# Mutating a minibinder against a MarR family regulator

The target is a DNA-binding MarR family transcriptional regulator from Lactovum miscens.

Target sequence: MTDNSTGNLIEYDKINNYLTDIFNRVLVIEEDALKNSKFSDLTIKEMNTIDVIGSKGTSIASEIAEKLMVTISTVTTAVNNLERKGYVTRERSVRDRRIVHISLTRRGELVYRIHRKFHKAMVNRIVRGISEEDTKILSVGLKNLHEFLEEQRKR

Starting binder sequence: VFEEAEEEFEEFEEAAETGDEDELYDLAYEIVDEIMDNLDPDDPEDMILAQFFINELIDILDEKIRRNQ

A model of the two together, with the target as the first chain:
Amino acid sequence: MTDNSTGNLIEYDKINNYLTDIFNRVLVIEEDALKNSKFSDLTIKEMNTIDVIGSKGTSIASEIAEKLMVTISTVTTAVNNLERKGYVTRERSVRDRRIVHISLTRRGELVYRIHRKFHKAMVNRIVRGISEEDTKILSVGLKNLHEFLEEQRKR
Amino acid sequence: VFEEAEEEFEEFEEAAETGDEDELYDLAYEIVDEIMDNLDPDDPEDMILAQFFINELIDILDEKIRRNQ
Repeated sequence: MTDNSTGNLIEYDKINNYLTDIFNRVLVIEEDALKNSKFSDLTIKEMNTIDVIGSKGTSIASEIAEKLMVTISTVTTAVNNLERKGYVTRERSVRDRRIVHISLTRRGELVYRIHRKFHKAMVNRIVRGISEEDTKILSVGLKNLHEFLEEQRKR
Repeated sequence: VFEEAEEEFEEFEEAAETGDEDELYDLAYEIVDEIMDNLDPDDPEDMILAQFFINELIDILDEKIRRNQ
């Protein structure tokens, strides 16, 4: 089957335009969503910290720092602010007092659940009406993007 | 779908008068899950209504906590 070179150029332009637009808009959209919510005291970095803690149930600063690709000092600052705002608690380990376990408060869990459900609704919207075969193709494209980003991360 | 959420919301409001904070949070999680799991993501009116119920739920929860210090 001979591929139409004009058709390929149109598809590359569409993919590039979507990637550029998504990259430019994601942070703005998430900031606006928080600003317009009852959780407007949260920054995006603080919400990302809540997401990491919520996904594990309980965590320590080094685990959060590794997941978010930031320093432990940056995590400590975010956790301090979140604790002051009532979203997380800290509890020093009885077995090893050097270890501080970080977990969500009831309010922290509420915002985590809302945020997670919002993301689930977004994924459902993205795959709506896409056949199993086309969803598989979409997954391949997303996997390639993920691998590219991991390569850049290691540099 | 949102008719059921309205009924649960009335139960939540009544529980806010007598329930403790942990009980209210448990109800809140359940209501949030029901609203968001039944949301039609293609219908912008569903999203607006979901946000309205969630915001009202949080306002009631926050008021209860403030009254109990």

All structures here, and all verdicts on whether a mutation strengthens, weakens or preserves binding, are computed rather than measured.

## Step 1: I48A

Binder residue I48, in helix 3, has no lasting contact with the target. I48A is superior by the score, so this design becomes the parent, the best design so far and the basis for further mutations.

A48 makes no lasting contact either, and binder D33 loses its salt bridge to target K117. The contacts do not explain the gain.

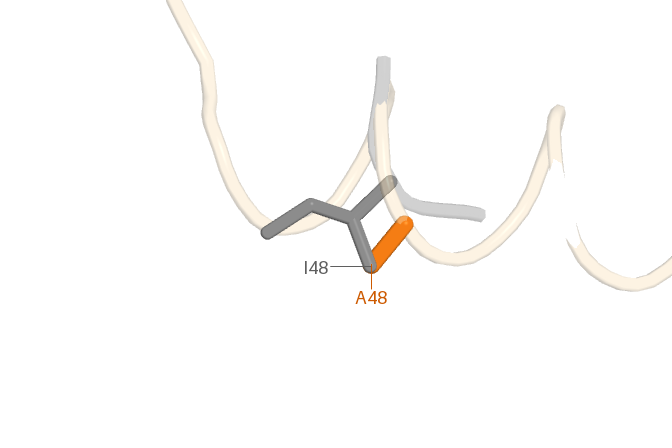
I48A, with the old side chain in gray and the new one in orange; target residues, blue in close-ups, are too distant to appear here. Dashes in these pictures mark polar contacts in a single prediction; the text goes by what most predictions agree on, which may be fewer bonds.

## Step 2: D26W+M36L

In binder helix 2, D26 forms a salt bridge with target R106, while M36 rests against target K117 and F118. The pair is predicted to be severely damaging, and the parent stays.

L36 keeps both neighbors and adds target I114, but W26 has no stable partner. Although binder E21 now pairs with R106, binder Y29 loses a hydrogen bond to it. Disruption around this arginine is a plausible cause, though the mutations are not tested separately.

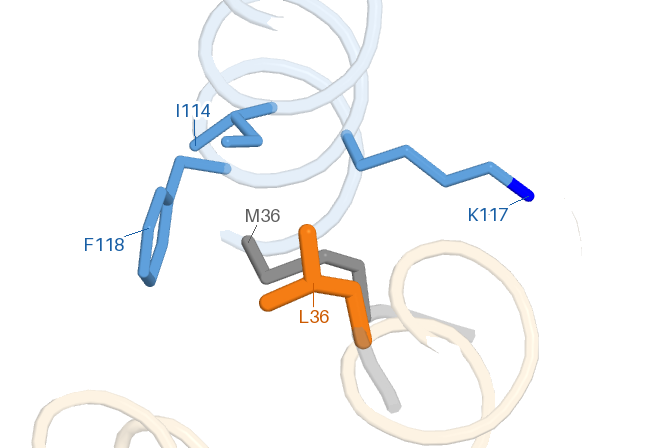
M36L beside target I114, K117 and F118.

## Step 3: D42Y

D42, in the binder loop between helices 2 and 3, forms salt bridges with target R125 and R128. The tyrosine variant is inferior by the score and is dropped.

Y42 lies against R128, but a neutral ring cannot form salt bridges. These arginines probably favor a negative charge opposite them.

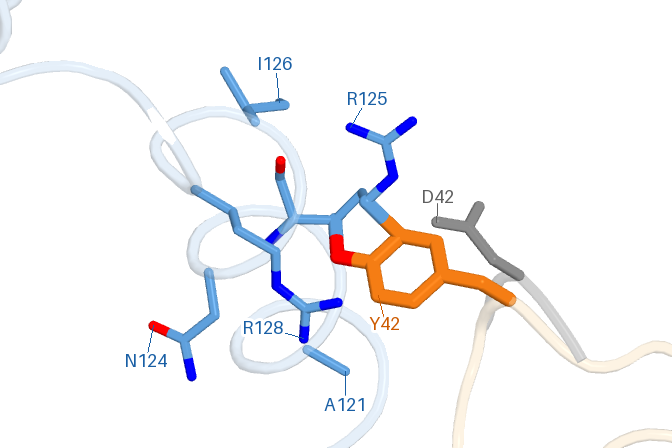
D42Y with target A121, R125 and R128 among its neighbors.

## Step 4: D37Q+Q51T

Binder D37, in helix 2, pairs with the charge of target K117, and binder Q51, in helix 3, just grazes target N36. The combination is predicted to be damaging and is not kept.

Neither Q37 nor T51 engages the target consistently. Replacing a carboxylate with an amide removes the salt bridge, which may explain the decline, although shortening residue 51 could contribute.

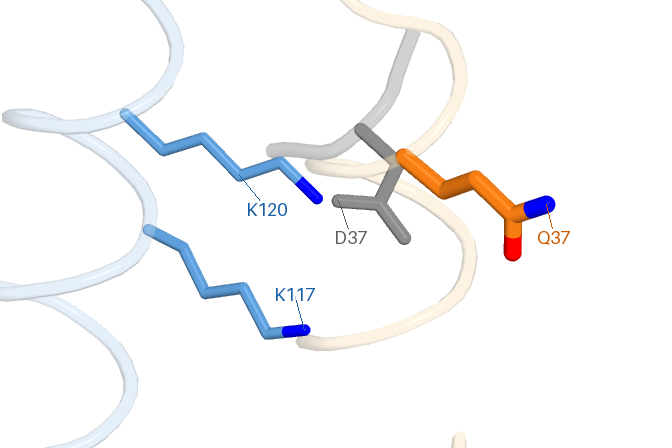
D37Q near target K117 and K120.

## Step 5: M36A+P41A

Binder M36 leans on target K117 and F118, and P41, in the binder loop, on target R125. The double mutation is predicted to be tolerated, with no gain to displace the parent.

Both alanines retain those partners, and binder L39, A50 and I54 now meet F118. These neighbors may compensate for the nonpolar surface lost with methionine.

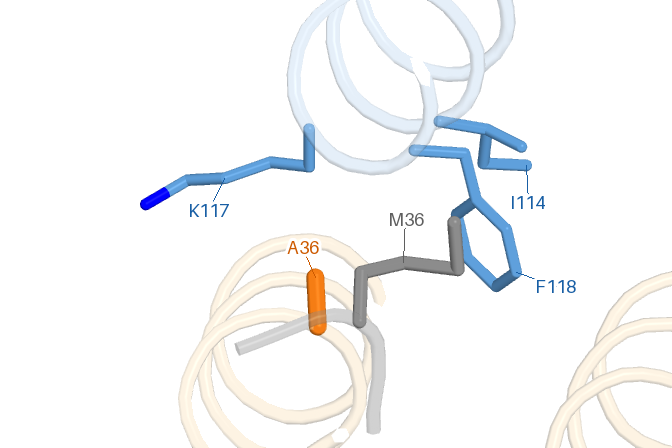
M36A facing target I114, K117 and F118.

## Step 6: F9L+P41I

F9, in binder helix 1, has no persistent target contact, whereas binder P41 touches target R125. This pair is predicted to be advantageous and joins I48A in the new parent.

L9 remains outside the interface. I41 keeps R125 and also reaches target F118, A121 and M122, a nonpolar patch well suited to a branched hydrocarbon side chain. Covering it is the likely benefit, but an effect of F9L cannot be excluded.

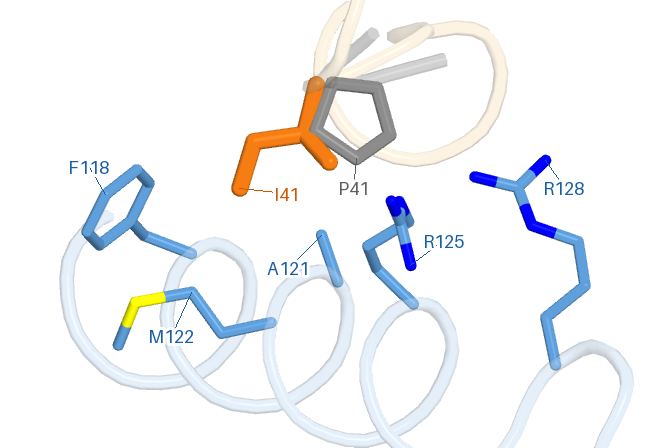
P41I with target F118, A121, M122, R125 and R128.

## Step 7: D37K+Q51E

In the parent, D37 forms a salt bridge with target K117, and Q51 sits against target N36. The variant is inferior by the score, so the parent stands.

Both new side chains lose their partners, and new salt bridges from binder D33 and D40 do not rescue the design. A lysine at position 37 would be expected to repel K117, though the lost N36 contact may also matter.

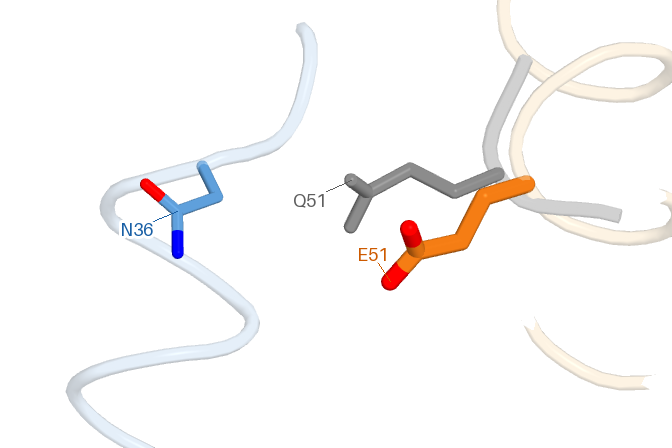
Q51E near target N36.

## Step 8: D33Q+I58Y

D33, in binder helix 2, forms a salt bridge with target R113 and touches target K117. I58, in binder helix 3, nestles against target K38 and F39. The double mutant is far inferior by the score and is discarded.

Q33 retains K117 but loses the salt bridge. Y58 keeps its neighbors and adds a hydrogen bond to target R107, so extra contacts need not mean a better design. The missing charge, the bulk of the ring or both may be responsible.

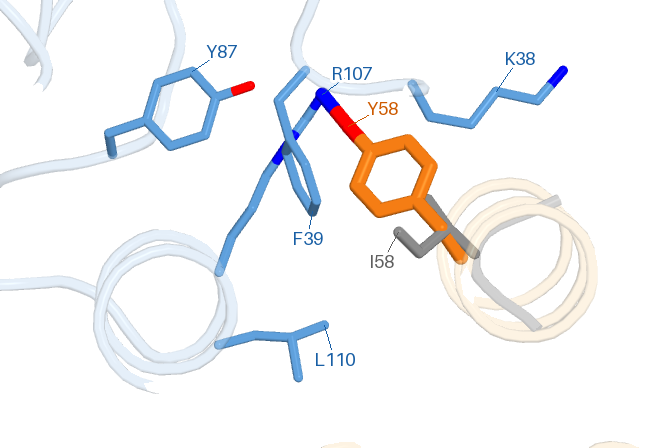
I58Y amid target K38, F39, Y87, R107 and L110.

## Step 9: N55D+I58Q

In binder helix 3, N55 hydrogen bonds to the backbone of target N36 and touches target K38, while I58 contacts target K38 and F39. These mutations are predicted to be strongly damaging, and neither is kept.

D55 still touches K38 but loses the hydrogen bond, plausibly because aspartate cannot donate one. Q58 meets the same residues as isoleucine, but brings a polar amide toward the F39 ring. Either change could account for the drop.

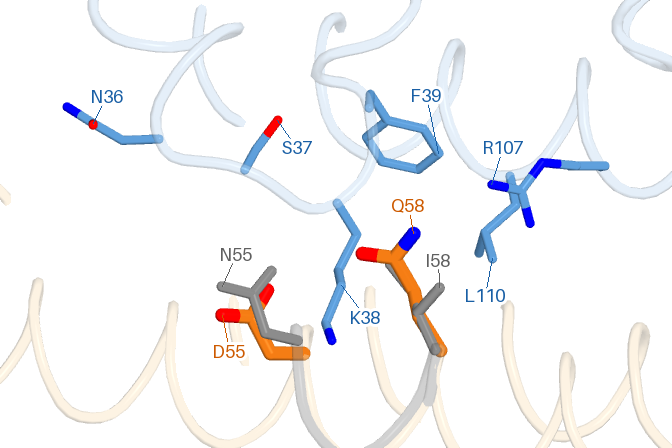
N55D+I58Q with nearby target residues, including N36, K38 and F39.

## Step 10: D26N+I41A

Binder D26 pairs with target R106, and binder I41 covers target F118, A121, M122 and R125. The result is inferior by the score, leaving the parent in place.

N26 offers R106 a hydrogen bond in place of a salt bridge, and A41 only brushes A121 and R125. This fits the proposed value of a larger nonpolar residue at 41, although the lost charge may share the blame.

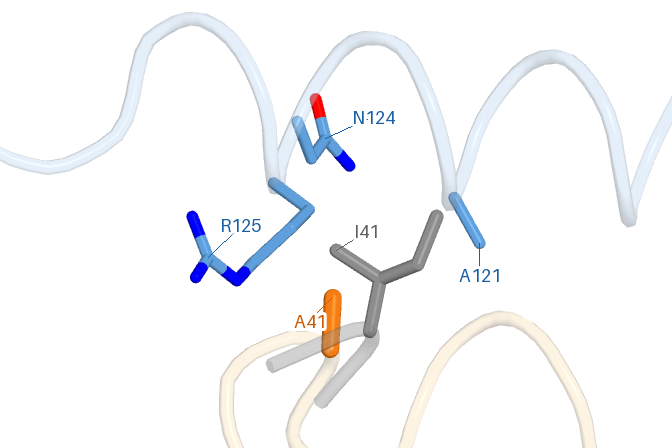
I41A near target A121, N124 and R125, with the old binder laid onto the new pose.

## Step 11: V32L

V32, in binder helix 2, fits against target L110 and I114. Leucine here is predicted to be damaging, and valine stays.

L32 keeps I114 but exchanges L110 for target R113. Both side chains are hydrophobic, so the preference probably reflects size and shape.

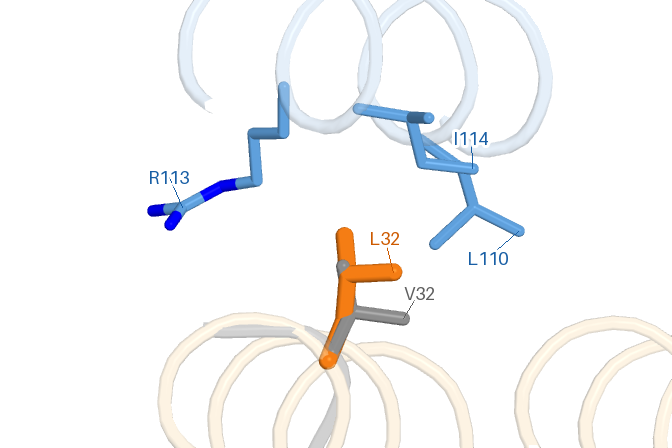
V32L opposite target L110, R113 and I114.

## Step 12: D33W

Binder D33 has a salt bridge to target R113 and lies alongside target K117. The tryptophan variant is inferior by the score and is set aside.

W33 preserves only the K117 contact, and binder V32 separates from target L110. The large ring seems to remove a useful charge pair while disturbing nearby packing.

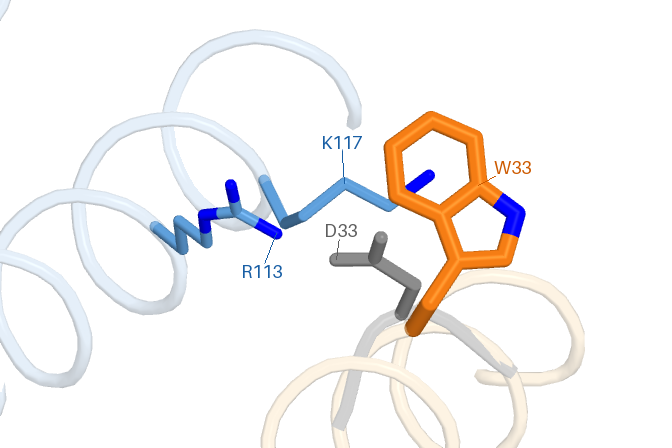
D33W beside target R113 and K117.

## Step 13: D62V

D62, in binder helix 3, forms a salt bridge with target R107. Mutation to valine is predicted to be damaging and is rejected.

V62 makes only glancing contact with the arginine. The loss of charge pairing is the simplest explanation.

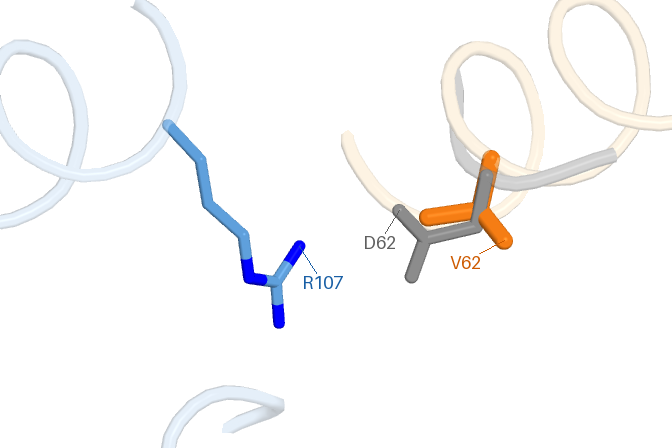
D62V next to target R107.

## Step 14: Y25H

Y25, in binder helix 2, lies across target R106 and R107. By the score, histidine is inferior, so the parent keeps tyrosine.

H25 contacts R106 alone. Aromatic rings pack well against arginine side chains, and the smaller ring probably cannot span both.

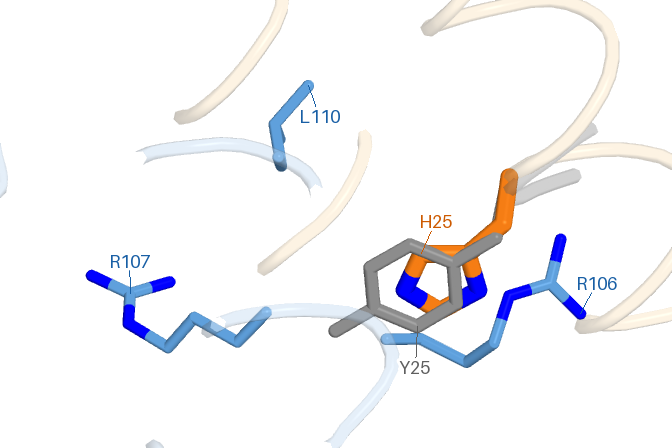
Y25H with target R106, R107 and L110.

## Step 15: D33S+M36Y

Binder D33 pairs with target R113 and touches target K117, while binder M36 contacts K117 and target F118. The variant is about level by the score, and the parent is retained.

S33 hydrogen bonds to K117, and Y36 keeps the partners of methionine. Binder Y29 loses its hold on target R106, but binder D22 gains a backbone hydrogen bond with that residue, and binder D26 picks up a salt bridge to R113. This rearrangement may explain why losing the D33 charge is harmless here.

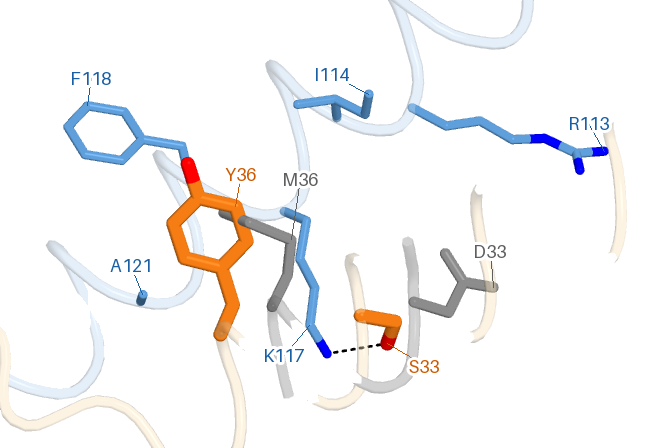
D33S+M36Y near target R113, I114, K117, F118 and A121.

## Step 16: D59E

D59, in binder helix 3, both rests against target K38 and forms a salt bridge with it. Glutamate is predicted to be tolerated, but is not carried forward.

E59 keeps the salt bridge without the packing, suggesting that charge matters more here than length.

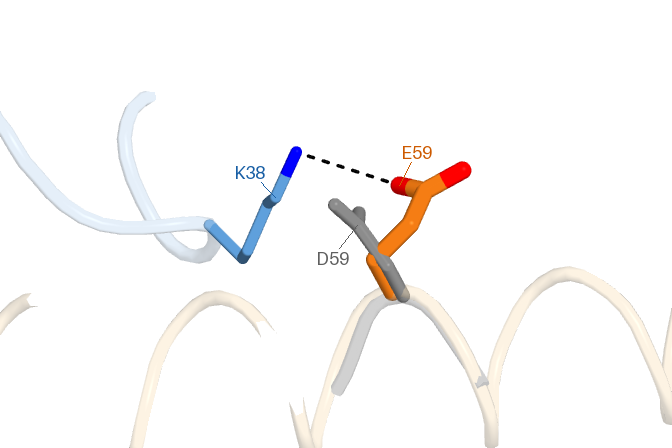
D59E beside target K38.

## Step 17: A28P

A28, within binder helix 2, is only just in reach of target L110. Proline is predicted to be highly damaging, and the parent is unchanged.

P28 makes fuller contact with L110, but binder D22 and D26 lose their salt bridges to target R106, and binder Y25 leaves target R107. Proline lacks the backbone NH needed for helical hydrogen bonding, so it probably distorts this stretch of helix.

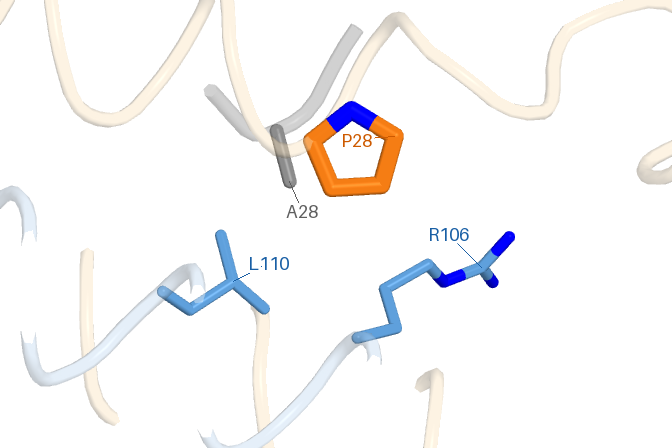
A28P near target R106 and L110.

## Step 18: Q51N

Binder Q51 sits against target N36. The asparagine variant is comparable by the score and does not replace the parent.

N51 hydrogen bonds to the backbone of N36. Unlike threonine and glutamate, the shorter amide stays engaged, which may be why it is accommodated.

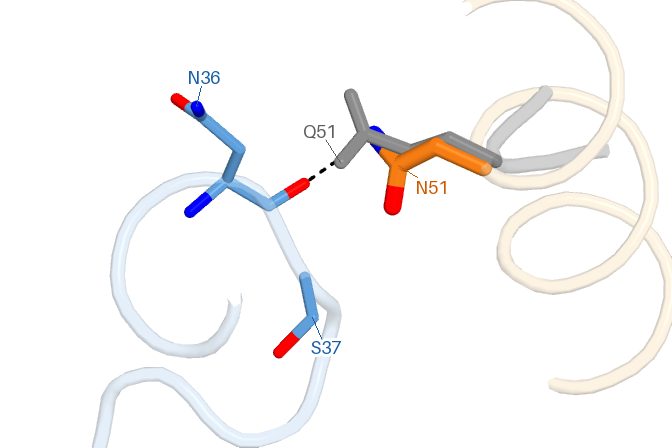
Q51N beside target N36 and S37.

## The final design: F9L+P41I+I48A

The best design overall is the parent established in step 6. It is far superior to the starting binder by the score, and its interface is modelled with confidence.

Final binder sequence: VFEEAEEELEEFEEAAETGDEDELYDLAYEIVDEIMDNLDIDDPEDMALAQFFINELIDILDEKIRRNQ

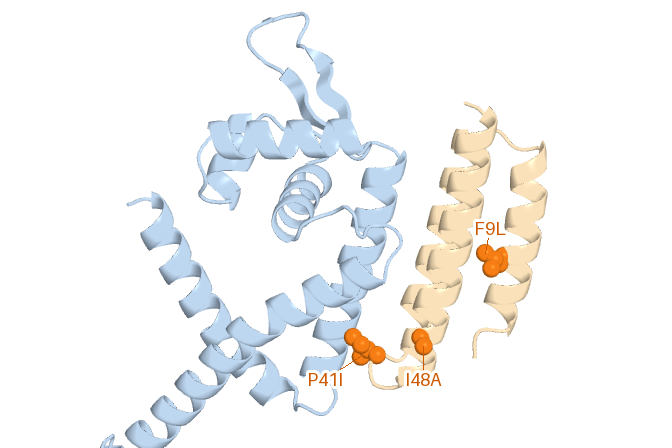
The final complex, with the target in pale blue, the binder in pale orange and the side chains of F9L+P41I+I48A as orange spheres.

## What this target wants from a binder

The predictions favor acidic side chains facing the target's arginines and lysines. Binder D22 and D26 pair with target R106, D33 with R113, D37 with K117, D42 with R125 and R128, D59 with K38, and D62 with R107. Single mutations support this most directly at binder positions 33, 42 and 62, although serine at 33 is tolerated alongside M36Y. Either acid serves at 59.

Among these charges, the predictions favor well-fitted packing: binder V32 on target L110 and I114, binder I58 by target F39, and binder I41 over target F118, A121 and M122. The evidence for 41 and 58 comes from paired mutations. Binder Y25 and Y29 lay their rings around target R106, while amides at binder positions 51 and 55 suit target N36. Binder position 36 appears more permissive, accepting alanine or tyrosine in the combinations tried.

The predictions argue against proline within helix 2 at position 28, leucine at 32, histidine at 25, and giving up a salt bridge without a compensating interaction.